The starting design was a nanobody set against the strands and a neighboring helix of arsenate reductase from Nocardioides. All structures and binding outcomes described here came from a prediction model, not from experiments.

Target: MDQSASGDAPGTGLAWADVEACTLPTADRPLRVAEFDDLFTTSLRSIDQPSDTYAHLVLTGDIELAHRARRLVEAEMACCSFFTFTISEPQPGNVSLDIDVLPAHAGVLTGLLDHARAVLAAAS

Starting nanobody: QVQLVESGGGLVRTGGSLRLSCAASGSTLGIHFMKWYRQAPGLQREWIATIFVDGRKYYASSVEGRFTGSRENEETVYLYLNNLEPEDTAVYYCEVAYRGTVYTYWGQGTQVTVSS

A model of the two together, with the target as the first chain:
């Protein structure tokens, strides 16, 4: 989590702004880094990234996994996210997470996936 | 209510080809993408392809080069299955994702059977 002064969202530095407003992610840090790391550590099985703007991730876990994943990505997208996330559940406890970004934000996707790959490699 | 209808499955010989189709209807939201999966007996569903409404297409490495997706219009996509082998025998499912939601919808599937 970015705790530096430069990590504040433009609206949170103003007196009239909602202090719970999102913090804009940097190219290296999605807004909910710790929560995504926890999801990946517990559930991530594979990553297919056919382009710098799209990735398909497979997660496995208990029957509540899809619900937890949806809550996380909905919260991320409700707050100034560069990501479009889509959650599908091909079978109970098997979750597909599709992540796509506009080309201008390819670096943000790379940053998220570098974290995901590090987690996946450490689990081996 | 959202509905997806797959069609085009059938029995073919090894080396043969099929075209599967999927048509989505019943939502006022715009489509973000449609995906193809397959499920062989006793196995988990396997992602095959993602076809974005803007024309981007991506394939799983297991089928790249043999399967090609295309879009007829916003609500209808095809999957061309070429050089089929017995291991491609499965129920093929379509899935649709709409803009503005994280939820997706599934079709009922179409059976593809590849004989030796």
């Amino acid at each position: 989590m970015d705790q530096s002064a430069s990590g504040d969202a433009p609206g949170t530095g103003l007196a009239w702004a909602d202090v719970e407003a999102c913090t804009l992610p940097t190219a290296d840090r999605p807004l909910r880094v710790a929560e995504f790391d926890d999801l990946f550590t517990t559930s991530l099985r594979s990553i297919d990234q056919p382009s710098d703007t799209y990735a398909h991730l497979v997660l496995t876990g208990d029957i509540e996994l899809a619900h937890r994943a949806r809550r996380l990505v909905e919260a991320e997208m409700a707050c100034c996210s560069f990501f479009t996330f889509t959650i599908s559940e091909p079978q109970p406890g098997n979750v597909s997470l599709d992540i796509d970004v506009l080309p201008a934000h390819a670096g943000v996707l790379t940053g998220l996936l570098d974290h995901a790959r590090a987690v996946l490699a450490a689990a081996s | 209510q959202v509905q997806l209808v797959e069609s085009g499955g059938g029995l073919v010989r090894t080396g043969g080809s099929l075209r599967l189709s999927c048509a989505a209807s019943g939502s006022t939201l715009g489509i973000h993408f449609m995906k193809w999966y397959r499920q062989a007996p006793g196995l988990q569903r396997e992602w095959i392809a993602t076809i974005f409404v803007d024309g981007r297409k991506y394939y799983a490495s297991s089928v790249e080069g043999r399967f090609t997706g295309s879009r007829e219009n916003e609500e209808t996509v095809y999957l061309y299955l070429n050089n089929l082998e017995p291991e491609d025998t499965a129920v093929y499912y379509c899935e649709v994702a709409y803009r503005g939601t994280v939820y997706t919808y599934w079709g009922q599937g179409t059976q593809v059977t590849v004989s030796s």

Numbering runs sequentially along each chain, without an antibody scheme. The binder's CDR1 lay over the target's Thr84, Thr86, Asp98 and Asp100, its CDR2 gathered around the target's Tyr54, and its CDR3 reached the target's Ser88 and helix residues Arg70 and Glu74. The framework also took part, notably against the target's Pro90. Each trial modified the parent sequence, meaning the best design up to then.

## Trial 1

T50I, F52S, Y103L and T104H were strongly disfavored by the calculation. In the parent, Thr50 hydrogen-bonded to the target's Tyr54, Phe52 rested against that ring, and Tyr103 and Thr104 met the target's Arg70 and Ser88. Losing a hydroxyl and aromatic surface may have hurt, but the variant had no reliable pose to inspect.

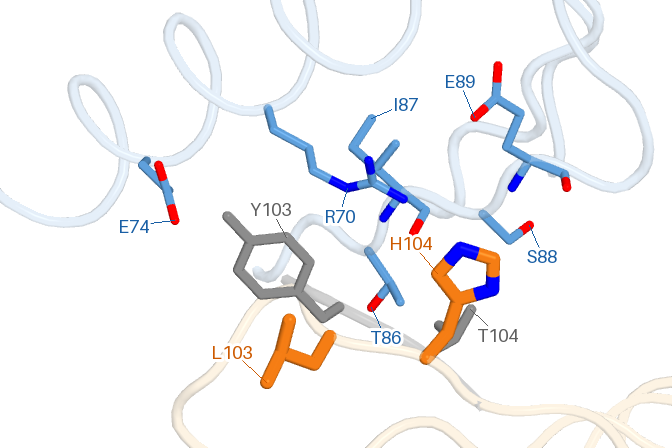
T104H and Y103L, overlaid on the parent's pose near target Arg70 and Ser88, with old side chains gray, new ones orange and target residues blue. Throughout, dashed lines are the polar contacts of just the one model drawn; the description keeps to bonds found in a majority of the models.

## Trial 2

The calculation heavily disfavored H32W, F33S, R56S and E95T, and could not place the binder with confidence. The binder's His32 and Glu95 had hydrogen-bonded to the target's Asp100 and Ser88, while its Phe33 covered target Thr86 and Asp98. No single replacement could be blamed.

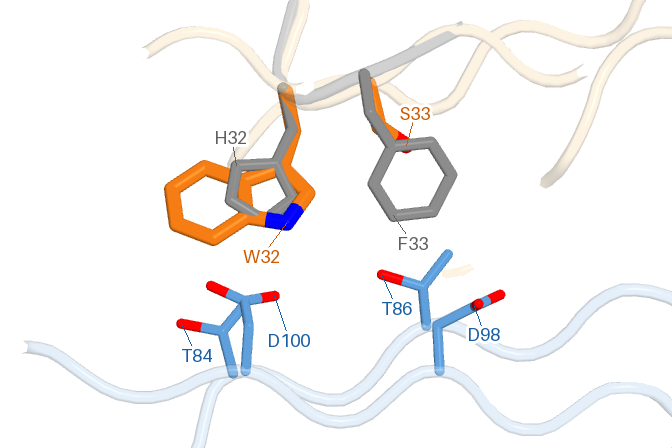
H32W and F33S, overlaid on the parent's pose near target Thr84, Thr86 and Asp100.

## Trial 3

T50S, F52L, R56L and A97Y were disfavored by a wide margin, leaving the pose uncertain. The binder's Arg56 and Ala97 had only grazed the target. Serine keeps a hydroxyl but lacks threonine's methyl, and leucine lacks phenylalanine's flat face, so the fit around the target's Tyr54 may have suffered.

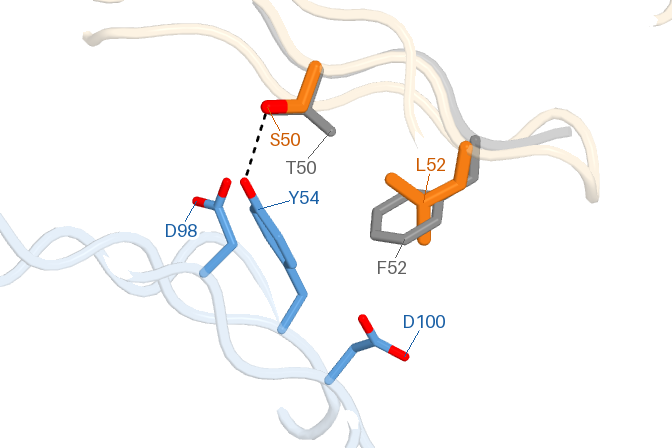
T50S and F52L beside target Tyr54, Asp98 and Asp100.

## Trial 4

With F33Y, T50N, Y58L and Y103F, the calculation came out strongly against the variant and found no dependable pose. Two replacements merely added or removed a ring hydroxyl. The others altered the binder's Thr50 and also Tyr58, whose broad ring had lain against the target's Pro50, Ser51 and Tyr54.

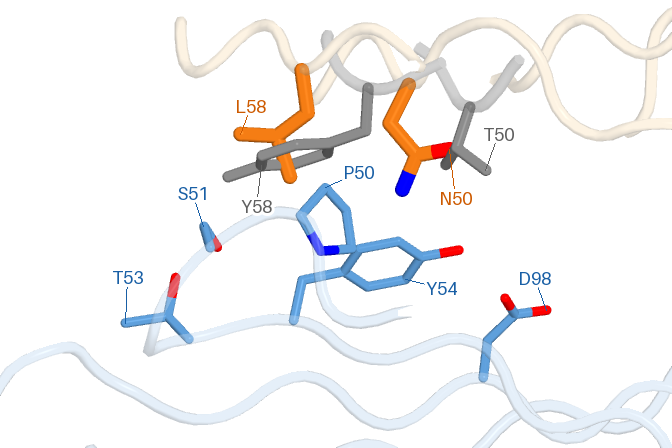
Y58L and T50N near target Pro50, Ser51 and Tyr54.

## Trial 5

F33Y, T50S, R56Y and Y58F were also strongly disfavored. Keeping a hydroxyl at binder position 50 and rings at 33 and 58 was not enough in this combination. Without a trustworthy pose, the cause stayed unclear.

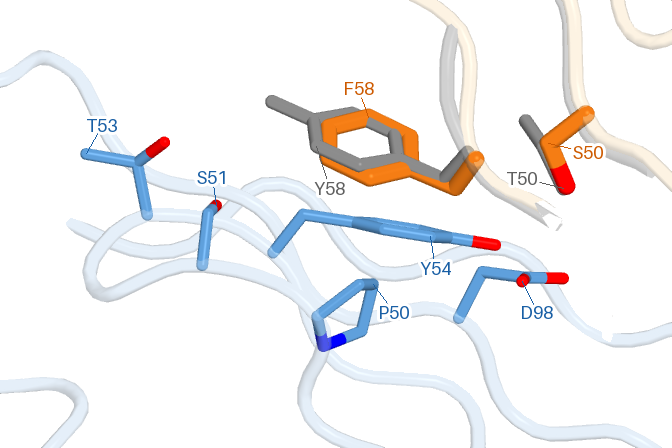
Y58F and T50S, overlaid on the parent's pose near target Pro50 and Tyr54.

## Trial 6

The calculation sharply disfavored T50Y, F52L, V102Q and Y103N. The binder's new Tyr50 touched the target's Tyr54 and Asp98, but its hydrogen bond went to target Asp100 instead of Tyr54. Leu52 only brushed that aspartate, and the binder's His32 lost its contacts.

In CDR3, Gln102 still met the target's Glu74 but lacked valine's packing on target Arg70 and its backbone bond to target Ile87. Asn103 held nothing steadily. The new contacts apparently could not offset such widespread losses.

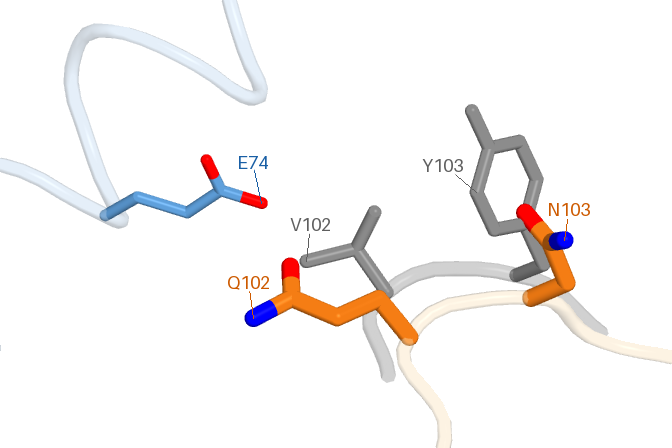
V102Q and Y103N near target Glu74, with the parent overlaid on the new pose.

## Trial 7

F33R, F52W, R56Q and E95S were heavily disfavored, with no convincing placement. Arginine at binder position 33 might seem suited to the target's Asp98. However, it arrived with a bulkier ring beside target Tyr54 and a much shorter side chain facing target Ser88, so its own effect was unknown.

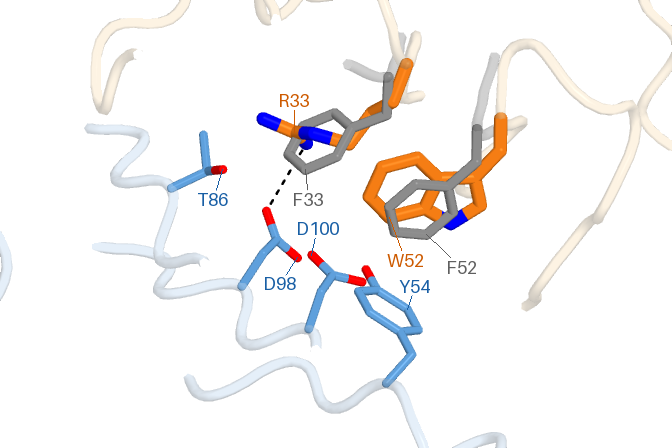
F52W and F33R near target Tyr54, Thr86 and Asp98.

## Trial 8

T50G, Y58G, E95Y and T104L were strongly disfavored by the calculation, and the pose was unresolved. The glycines removed side chains that had flanked the target's Tyr54, probably loosening CDR2 too. The other replacements put bulkier, greasier groups where small or charged ones had met the target's Ser88.

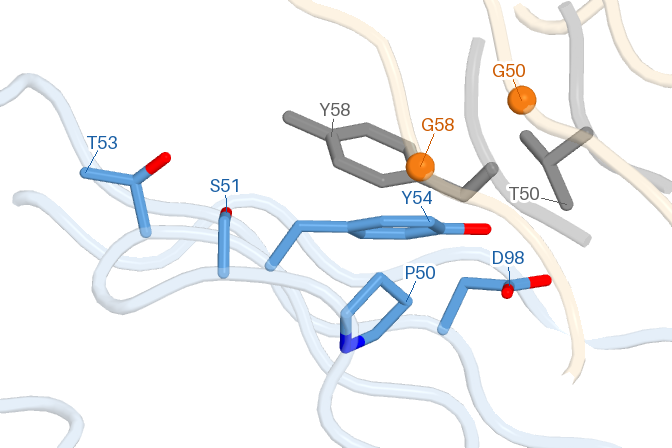
Y58G and T50G near target Pro50, Ser51 and Tyr54.

## Trial 9

The calculation disfavored T50A with V102I. The binder's Ile102 kept valine's contacts and also reached the target's Met77. Ala50, however, could not hydrogen-bond to target Tyr54 and scarcely touched it, and the bond from binder His32 to target Asp100 disappeared. The lost polar contacts plausibly outweighed the extra packing.

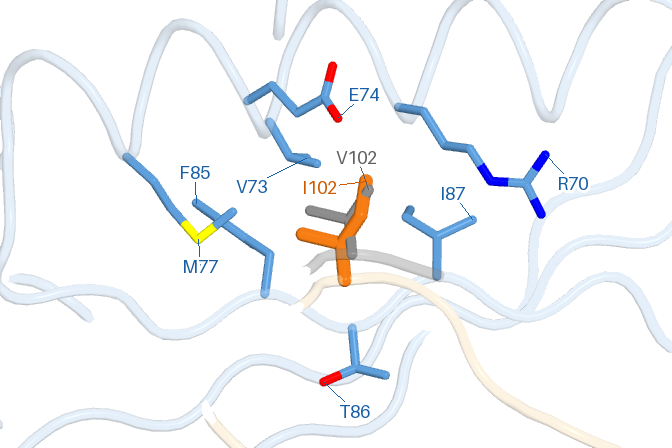
V102I among target Arg70, Glu74, Met77 and Ile87.

## Trial 10

G100L and T101G were favored by the calculation and entered the parent sequence. Neither binder position touched the target steadily before or after, so contacts did not explain the gain. Shifting the flexible glycine along by one residue may have suited the CDR3 turn.

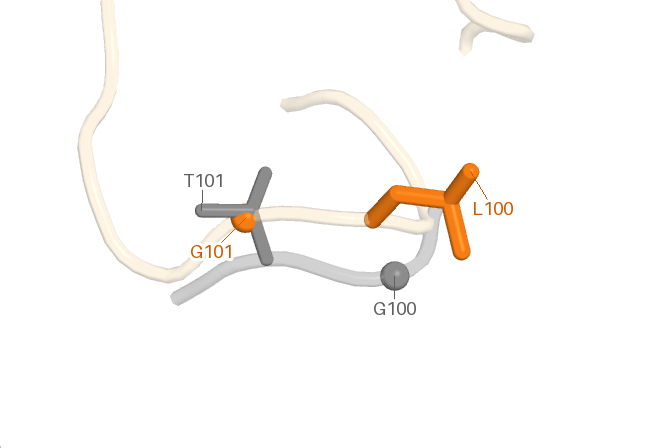
G100L and T101G, with no target residue close enough to draw.

## Trial 11

Against this new parent, K35Q, R56Y, Y58H and T104S were strongly disfavored and yielded no reliable pose. Neutral glutamine could not reproduce the salt bridge from the binder's Lys35 to the target's Asp98, and histidine offered less surface to target Pro50 and Tyr54. Either could have contributed.

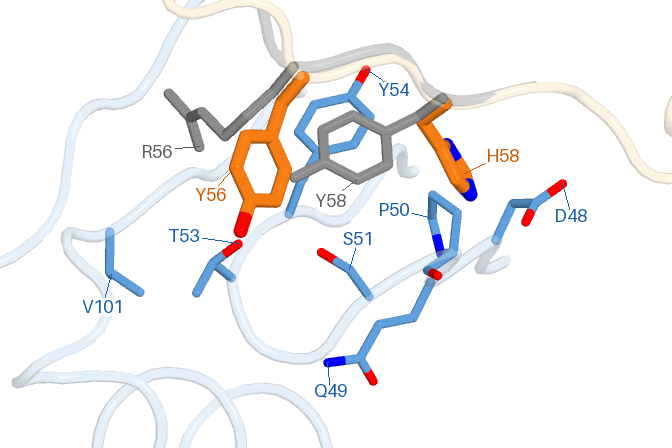
Y58H and R56Y, overlaid on the parent's pose near target Pro50, Thr53 and Tyr54.

## Trial 12

The calculation favored I31A, H32S, F33L and T104N, and all were carried forward. Binder position 31 remained out of contact, Ser32 gave up histidine's hold on the target's Thr84 and Asp100, and Leu33 kept target Thr86 but left Asp98. Where the binder's Thr104 had only skimmed the strand, Asn104 hydrogen-bonded to the backbone of target Ile87.

Elsewhere, the binder's Arg56 formed a salt bridge with target Asp100, Arg99 settled on target Thr84, and Leu100 reached target Met77. Binder Lys35 lost its packing on target Asp98 but kept the salt bridge, and binder Tyr103 left target Arg70. A slimmer CDR1 may have let the other loops settle, though no replacement was isolated.

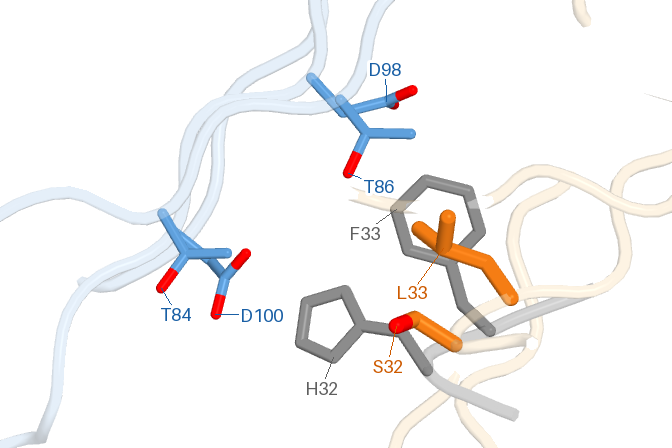
F33L and H32S near target Thr84, Thr86, Asp98 and Asp100.

## Trial 13

T28I and L29S were neither favored nor disfavored, so the parent sequence stayed. Both CDR1 positions lacked steady target contacts throughout. The binder's Leu100 gained contacts with the target's Arg70 and Glu74, without a clear predicted benefit.

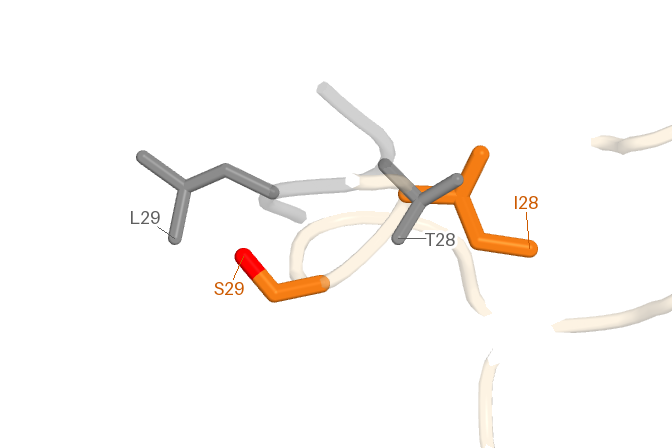
T28I and L29S, with no target residue near enough to draw.

## Trial 14

K35R, Y59L, L100H and N104H were disfavored by the calculation. The binder's Arg35 kept lysine's bonds to the target's Ser88 and Asp98 and added one to the backbone of target Thr86. Leu59 stayed peripheral, and His100 still met target Met77. His104 rested on target Ser88 but lost the backbone bond to Ile87. That loss, or a more polar group against methionine, may explain the decline.

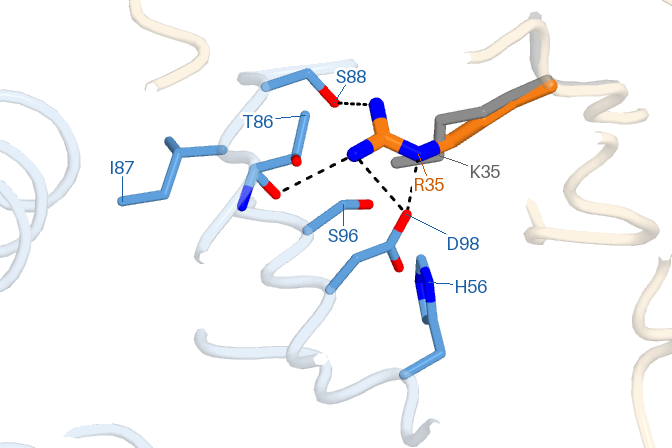
K35R among target Thr86, Ser88 and Asp98.

## Trial 15

The calculation strongly disfavored L33D, Y58H, Y59G and L100W. The binder's Asp33 hardly reached the target's Thr86 and brought negative charge toward an acidic patch. His58 kept target Tyr54 and bonded to Asp100 but abandoned Pro50 and Ser51, while the binder's Thr50 stopped packing on that tyrosine. Gly59 remained marginal. Trp100 spread across target Glu74 and Met77, apparently too little compensation.

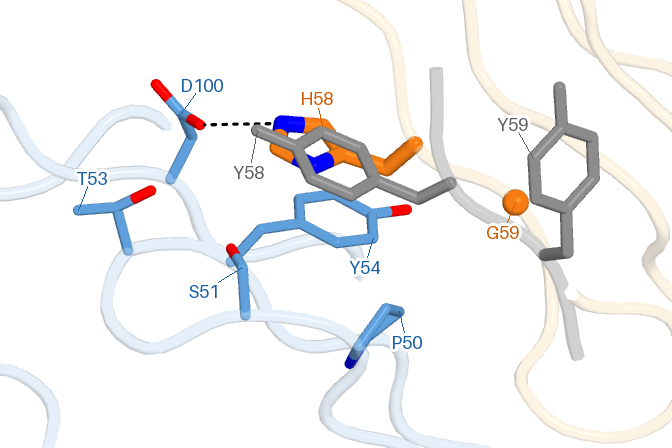
Y58H and Y59G near target Pro50, Ser51, Tyr54 and Asp100.

## Trial 16

L33A with A97H was disfavored. The binder's Ala33 no longer reached the target's Thr86, while His97 packed there and hydrogen-bonded to target Ser88. Other hydrogen bonds appeared, but the binder's Arg99 left target Thr84 and Asn104 lost its bond to target Ile87, suggesting that the larger residue had disturbed CDR3.

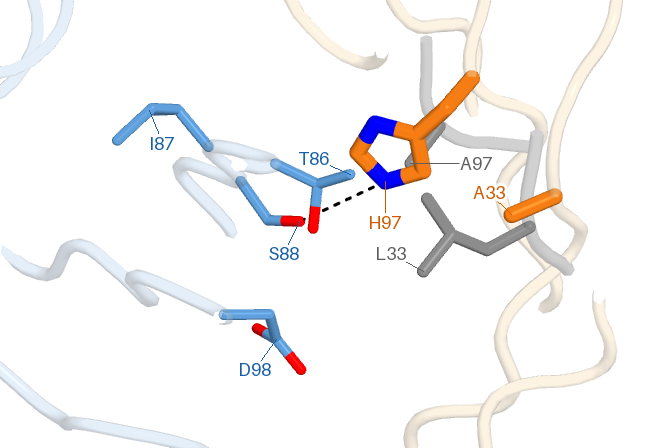
A97H and L33A near target Thr86, Ile87 and Ser88.

## The final design

The best design came from trial 12 and carried I31A, H32S, F33L, G100L, T101G and T104N. The calculation strongly favored it over the start and modelled its interface with confidence.

Final nanobody: QVQLVESGGGLVRTGGSLRLSCAASGSTLGASLMKWYRQAPGLQREWIATIFVDGRKYYASSVEGRFTGSRENEETVYLYLNNLEPEDTAVYYCEVAYRLGVYNYWGQGTQVTVSS

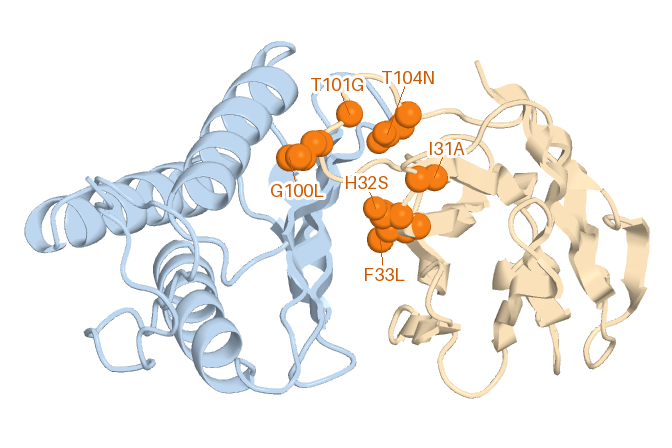
The final complex, with the target pale blue, the binder pale orange and side chains that differ from the start as orange spheres.

The predictions favored small, hydroxyl-bearing Thr50 and aromatic Phe52 and Tyr58 around the target's Tyr54. Every variant altering these binder positions was disfavored, though always with other replacements present. They also favored positive side chains facing the target's aspartates: Lys35 at Asp98, and Arg56 and Arg99 at Asp100.

The best model placed the binder's nonpolar Leu33 and Leu100 on target Thr86 and Met77, and its polar Glu95 and Asn104 at target Ser88 and the Ile87 backbone. Framework Tyr37, Arg45 and Trp106 enclosed target Pro90, while Trp47 covered target Asp48, Tyr54 and His56. On these predictions, avoid stripping CDR2 side chains, putting an acid or alanine at binder position 33, or trading the position 104 hydrogen bond for extra contacts elsewhere.